Student: How can a small protein grip a surface that mixes oily side chains with backbone groups needing hydrogen bonds? That is the problem posed by this site on the RNase H type-1 domain of the Gag-Pro-Pol polyprotein from human T-cell leukemia virus 3.

The target is: INHAPCLFSDGSASKAAFIIWDRQVIHQQVLSLPSTCSAQAGELFGLLAGLQKSQPWVALNIFLDSKFLIGHLRRMALGAFPGPSTQCELHTQLLPLLQGKTVYVHHVRSHTLLQDPISRLNEATDALMLAPLL

The starting 76-residue minibinder is: YNLAEVKDPELRRRMLEEADREIREELDKIDKGEIPEKILVIRISPLEGNEIEIAAYYIDSGGRRRPLWRGRVRLQ

Predicted starting complex, target first:
Amino acid sequence: INHAPCLFSDGSASKAAFIIWDRQVIHQQVLSLPSTCSAQAGELFGLLAGLQKSQPWVALNIFLDSKFLIGHLRRMALGAFPGPSTQCELHTQLLPLLQGKTVYVHHVRSHTLLQDPISRLNEATDALMLAPLL
Amino acid sequence: YNLAEVKDPELRRRMLEEADREIREELDKIDKGEIPEKILVIRISPLEGNEIEIAAYYIDSGGRRRPLWRGRVRLQ
Repeated sequence: INHAPCLFSDGSASKAAFIIWDRQVIHQQVLSLPSTCSAQAGELFGLLAGLQKSQPWVALNIFLDSKFLIGHLRRMALGAFPGPSTQCELHTQLLPLLQGKTVYVHHVRSHTLLQDPISRLNEATDALMLAPLL
Repeated sequence: YNLAEVKDPELRRRMLEEADREIREELDKIDKGEIPEKILVIRISPLEGNEIEIAAYYIDSGGRRRPLWRGRVRLQ
């Protein structure tokens, strides 16, 4: 856990972003999303993109401020898998990317005054989605 | 972290090392149960025949591992 890389992800209806930290930021990305995306789909795409860049690791710390994603990860952890619904895409795409990993899911809150590095990296991920891209 | 504004390479390296140390210290406190946060842990192991095993547990505020669920799921 304390030696695993750290993935921070976030999303909105128009953007998705992630930052991966392993002694420094080793990957970061922001993606523009189709105009038909929901904010929940954006959060999913951010996590999926980050996990695609995390494939070689057997352990990973994941930091999320998404009630949507955290709720689904908790349901998965309790063995409750949704049937074919708007949530089926989450399970179809998420499970293969988690194969072979132990993931440590941390709930972080955005918009705090905390200055610790974890809070700062979470805010930096959110800021990637808000800043104008050059 | 806006480290792109730090132009001195040695200062940037020291700032990164300090930030990483602080992150690792925070994670260590959580692992030892010194912070009252619960961590959801999900381990996914491949099985034969397009199946996976999911083992899930909490790490609670006392650092104890509390099992939630273990089972097999067939991938589509």

Tutor: Every structure and binding outcome here is a computed prediction, not a measurement. The binder's first strand pairs with the target's backbone from Gly100 to Val105, while its helix lies against target Trp21 and Pro117. We compare each variant with the working design, meaning the best so far.

Student: Binder Arg43, in the first strand, rests against target Thr102. Does Arg43Asp improve, impair or maintain binding?

Tutor: It likely maintains predicted binding. Asp43 hydrogen-bonds to Thr102, so a positive charge seems dispensable here. A tie leaves the working design as it is.

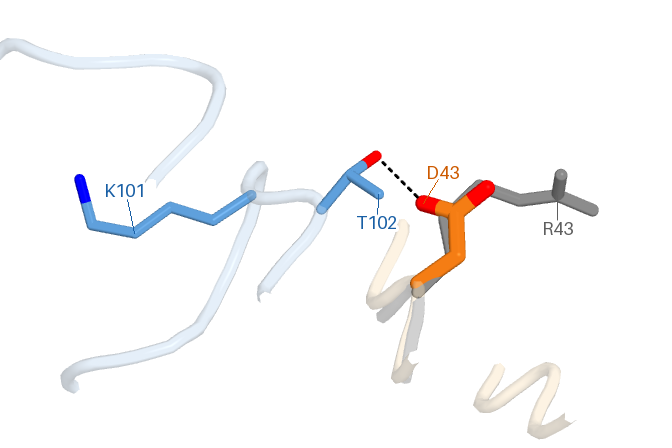
Arg43Asp, with the old side chain in gray, the new one in orange, and target Lys101 and Thr102 in blue. Dashes in these pictures mark polar contacts in a single prediction; some don't hold up in repeat predictions, and the text doesn't count them.

Student: At that same contact with Thr102, is binding diminished by Arg43Glu?

Tutor: Yes, predicted binding is diminished, and no reliable pose emerges. Since aspartate is tolerated, negative charge alone cannot explain this.

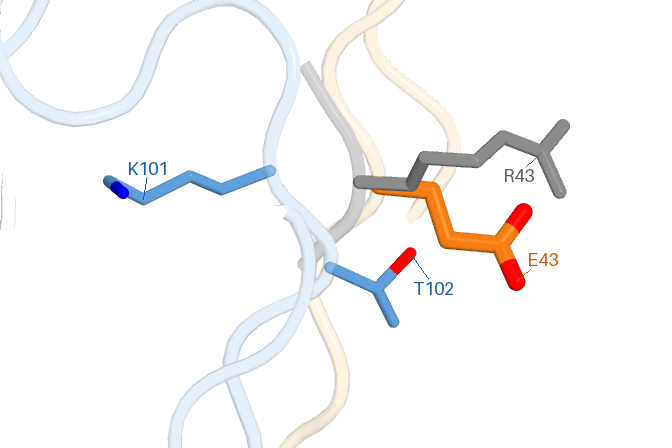
Arg43Glu beside target Lys101 and Thr102.

Student: Binder Ile42 touches target Leu73 and Ala77 and pairs its backbone with Val103. Trp69, in the binder's third strand, meets target Leu78 and Gly79. Gain, loss or no change from Ile42Pro with Trp69Phe?

Tutor: A predicted loss, with no dependable placement of the binder. Proline lacks the backbone NH used in strand pairing, a plausible cause, but this variant does not separate the replacements.

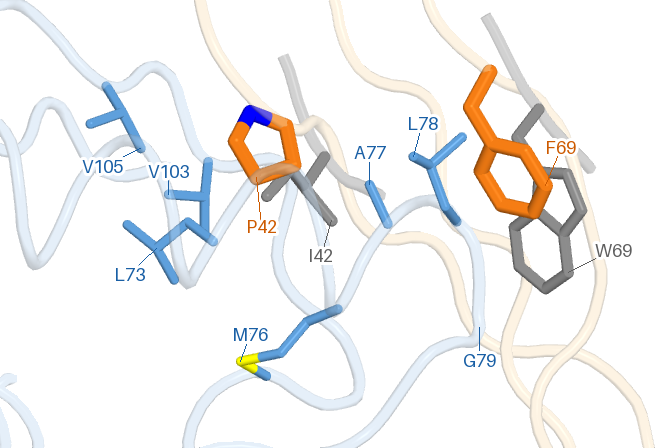
Ile42Pro and Trp69Phe among target Leu73, Ala77, Leu78 and Val103.

Student: First-strand Val41 lies against target Tyr104. Does Val41Gln enhance affinity over the working design?

Tutor: No, predicted affinity is comparable. The pose shifts, and Gln41 only grazes target Ile1 and Tyr104 through His106. Binder Tyr1 gains a hydrogen bond to target Arg120, perhaps offsetting lost contacts.

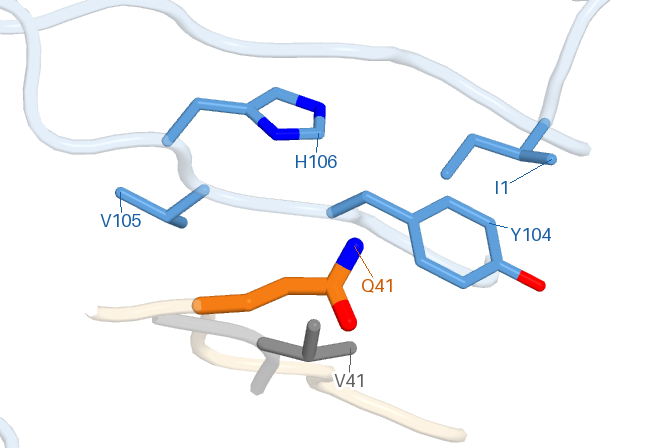
Val41Gln near target Tyr104 and His106, with the old binder laid onto the new pose.

Student: Back to Arg43, against target Thr102: how would you characterise Arg43His?

Tutor: Unchanged binding is predicted. His43 hydrogen-bonds to target Thr102 and the Lys101 backbone, while binder Arg24 loses its bonds to target Asn2 and Ala4. These changes may cancel.

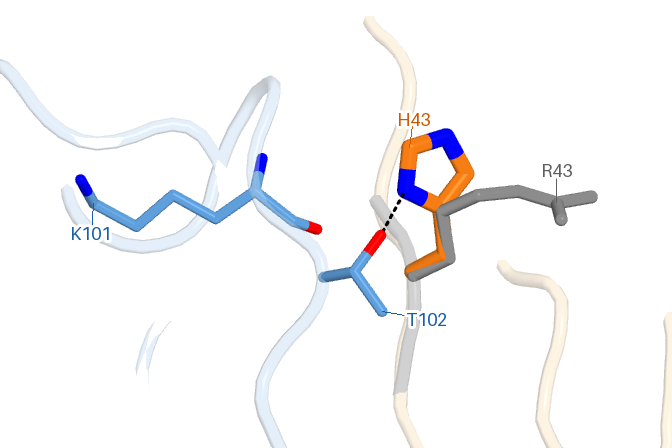
Arg43His beside target Lys101 and Thr102.

Student: Binder Ile44 touches target Leu98 and Gln99, and its backbone pairs with Gly100 and Lys101. What is your estimate for Ile44Asn?

Tutor: It likely impairs binding, and the prediction offers no trustworthy pose. Asparagine's polar amide probably suits Leu98 less well than a hydrocarbon does.

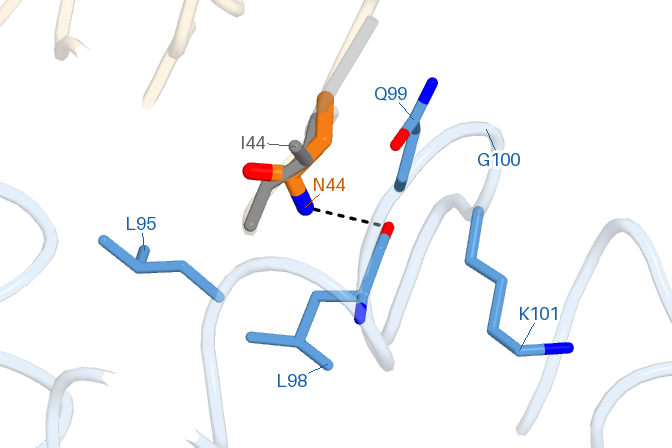
Ile44Asn near target Leu95, Leu98 and Gln99.

Student: Ile42 sits against target Leu73, Ala77 and Val103. Is binding diminished in the Ile42Tyr variant?

Tutor: Yes, computed binding is diminished, and the binder's placement is uncertain. Tyrosine's ring may be too bulky for the space between the target's helix and strand.

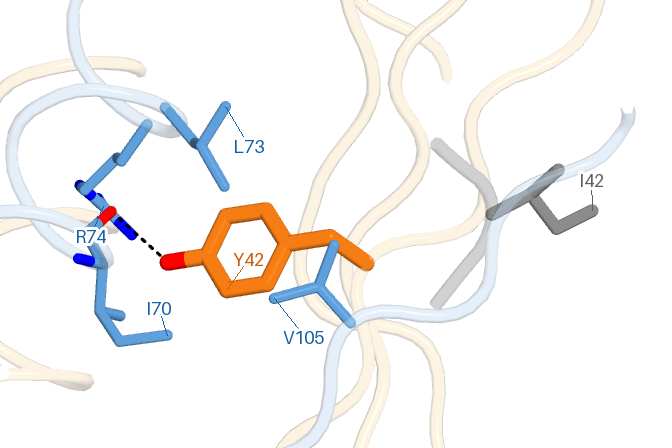
Ile42Tyr near target Ile70, Leu73 and Val105, with the old binder overlaid on the new pose.

Student: Ile39, in the loop before the binder's first strand, contacts target Tyr104 and His106. Gain, loss or no change from Ile39Thr?

Tutor: A predicted gain, and this becomes the working design. Thr39 makes no lasting target contact, but the pose shifts. Binder Ile42 now touches target Ile70 and pairs with Val105, while binder Arg43 reaches Tyr104 and binder Leu40 leaves Leu73 and Arg74. Giving up a hydrophobic loop contact may let the strand slide into a better alignment.

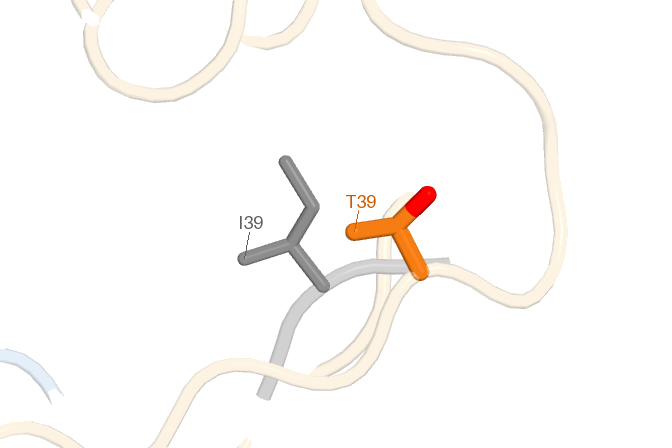
Ile39Thr, with the old binder laid onto the new pose and no target residue close enough to draw.

Student: On the binder's helix, Leu27 touches target Asn2 and Asn61, and Asp28 just brushes Asn2. Does Leu27Ile with Asp28Asn enhance affinity?

Tutor: No, modelled affinity is comparable. Ile27 meets target Phe63, and Asn28 has no steady partner. It looks like an even exchange of contacts.

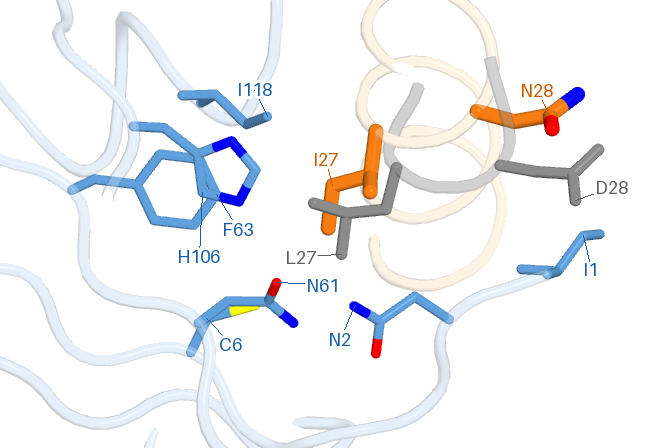
Leu27Ile and Asp28Asn near target Asn2, Asn61 and Phe63.

Student: Third-strand Val73 now rests on target Met76 and Leu95. Characterise the outcome of Val73Ile.

Tutor: Predicted binding is unchanged. Ile73 keeps both partners and adds target Ala77, suggesting that either branched side chain suits this oily patch.

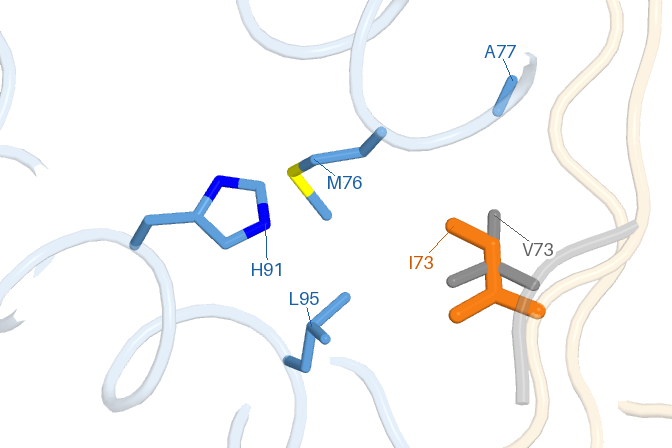
Val73Ile near target Met76, Ala77 and Leu95.

Student: Binder Leu27 contacts target Asn2 and Asn61, and binder Trp69 now lies on Leu73, Arg74 and Ala77. Would Leu27Thr with Trp69Gln improve, impair or maintain binding?

Tutor: The pair is expected to maintain it. The pose is different, with Thr27 on target Lys67 and Gln69 on Leu78, so neither replacement can be judged separately.

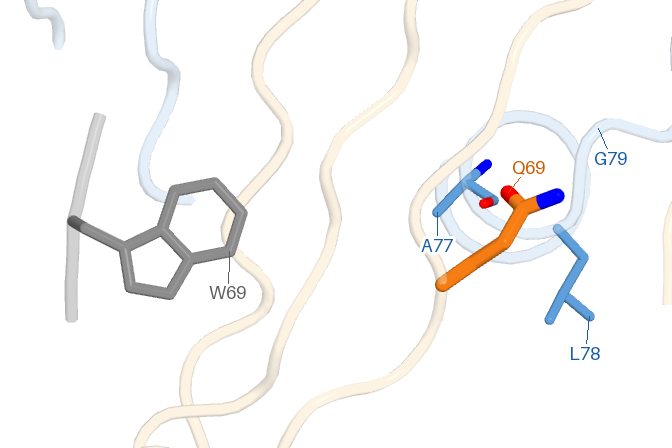
Trp69Gln near target Ala77, Leu78 and Gly79, with the old binder overlaid on the new pose.

Student: The binder's terminal Tyr1 touches target Trp21, Arg120 and Leu121, and its Val73 touches Met76 and Leu95. Is binding diminished by Tyr1Trp with Val73Ile?

Tutor: No, predicted binding is enhanced, and both enter the working design. Trp1 lies against target Pro117, Arg120 and Leu121, while Ile73 has no persistent contact here. Since Val73Ile alone makes little difference, tryptophan's broader ring is the likelier contributor, though the two could act together.

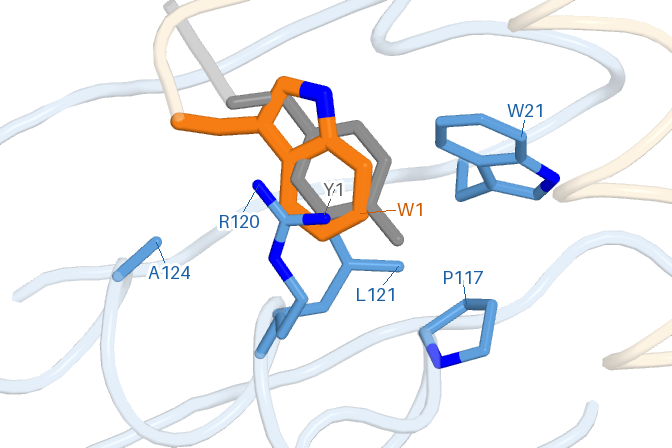
Tyr1Trp among target Trp21, Pro117, Arg120 and Leu121.

Student: Leu16, on the binder's helix, meets target Trp21 and Gln24, while Trp69 now touches target Ala77. Gain, loss or no change from Leu16Met with Trp69Arg?

Tutor: No change is predicted. Met16 keeps the same partners, and Arg69 touches target Leu78 and hydrogen-bonds to its backbone. Binder Leu27 loses target Asn2 and Phe63, possibly offsetting that bond.

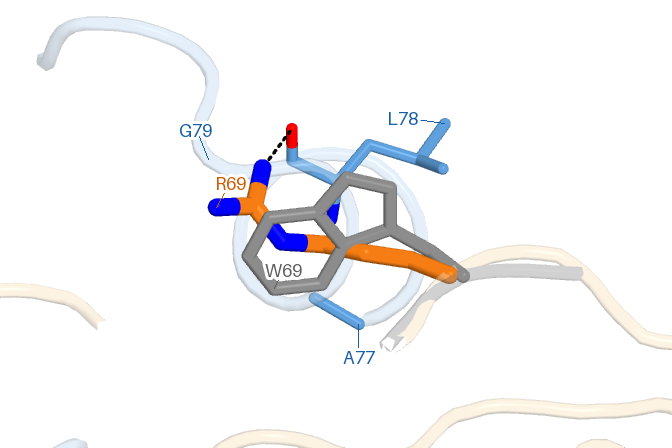
Trp69Arg beside target Ala77, Leu78 and Gly79.

Student: With Trp69 still against target Ala77, does Trp69Thr enhance affinity over the working design?

Tutor: No, computed affinity is comparable. The much smaller threonine touches target Ala77 and Leu78, so a large ring seems unnecessary.

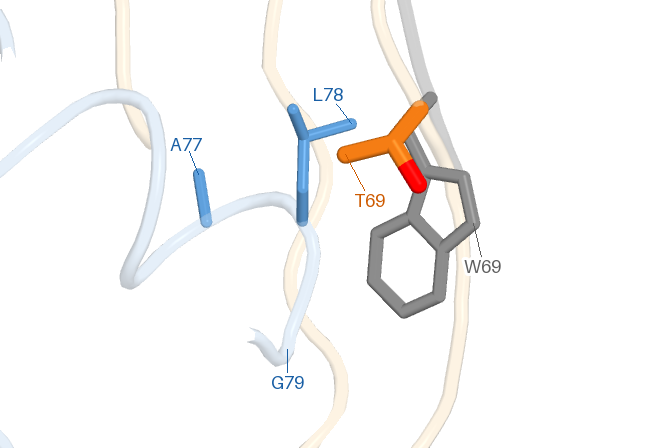
Trp69Thr beside target Ala77, Leu78 and Gly79.

Student: And how would you characterise Trp69Phe alone, at that same Ala77 contact?

Tutor: Binding is predicted to be unchanged. Phe69 spans target Ala77, Leu78 and Gly79. That points toward proline as the cause of the earlier paired loss, although the working design has changed since then.

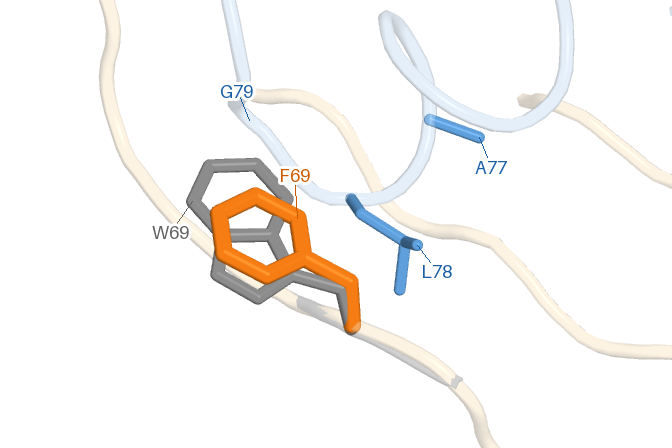
Trp69Phe beside target Ala77, Leu78 and Gly79.

Student: First-strand Leu40 now only skims target Val105. Estimate whether Leu40Arg improves, impairs or maintains binding.

Tutor: It likely improves predicted binding, and it is kept. Arg40 also only skims Val105, and binder Arg24 regains contact with target Asn2. These contacts do not clearly explain the gain.

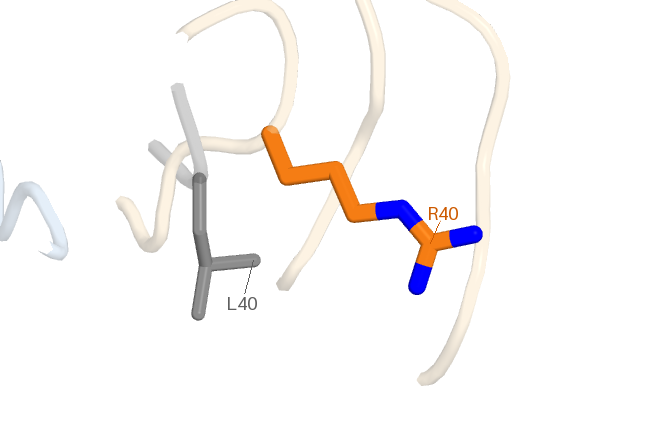
Leu40Arg, with the old binder laid onto the new pose and no target residue near enough to draw.

Student: Which design is best overall?

Tutor: The one carrying Tyr1Trp, Ile39Thr, Leu40Arg and Val73Ile. It is predicted to bind far better than the start, with moderate confidence in its interface.

Its sequence is: WNLAEVKDPELRRRMLEEADREIREELDKIDKGEIPEKTRVIRISPLEGNEIEIAAYYIDSGGRRRPLWRGRIRLQ

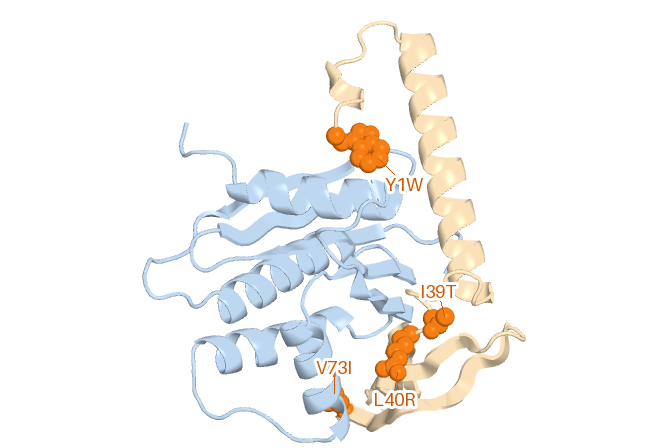
The final complex, with the target pale blue, the binder pale orange and side chains that differ from the start as orange spheres.

Student: So what does this target want from a binder?

Tutor: The predictions favor a paired strand bearing branched hydrophobic side chains. Binder Ile42 bonds to the backbone of target Val105 and touches Ile70 and Leu73, while binder Ile44 pairs with Val103 and touches Leu98. Nearby, binder Ile52, Ile54, Ile73 and Leu75 cover the oily patch formed by target Met76, Ala77, Leu95 and Leu98.

On the helix side, binder Ala19 and Ile23 lie against target Trp21, and binder Asp20 hydrogen-bonds to it, though no variant probes these positions. A broad aromatic ring at binder position 1 appears to suit target Pro117, Arg120 and Leu121.

At binder positions 39 and 40, which end up with little target contact, the predictions favor threonine and arginine over the original hydrophobic residues. Position 69 accepts small or aromatic side chains, and position 43 accepts arginine, aspartate or histidine. The replacements to avoid, judging from predictions on the starting design, are glutamate at 43, polar asparagine at 44, and bulky tyrosine or probably proline at 42.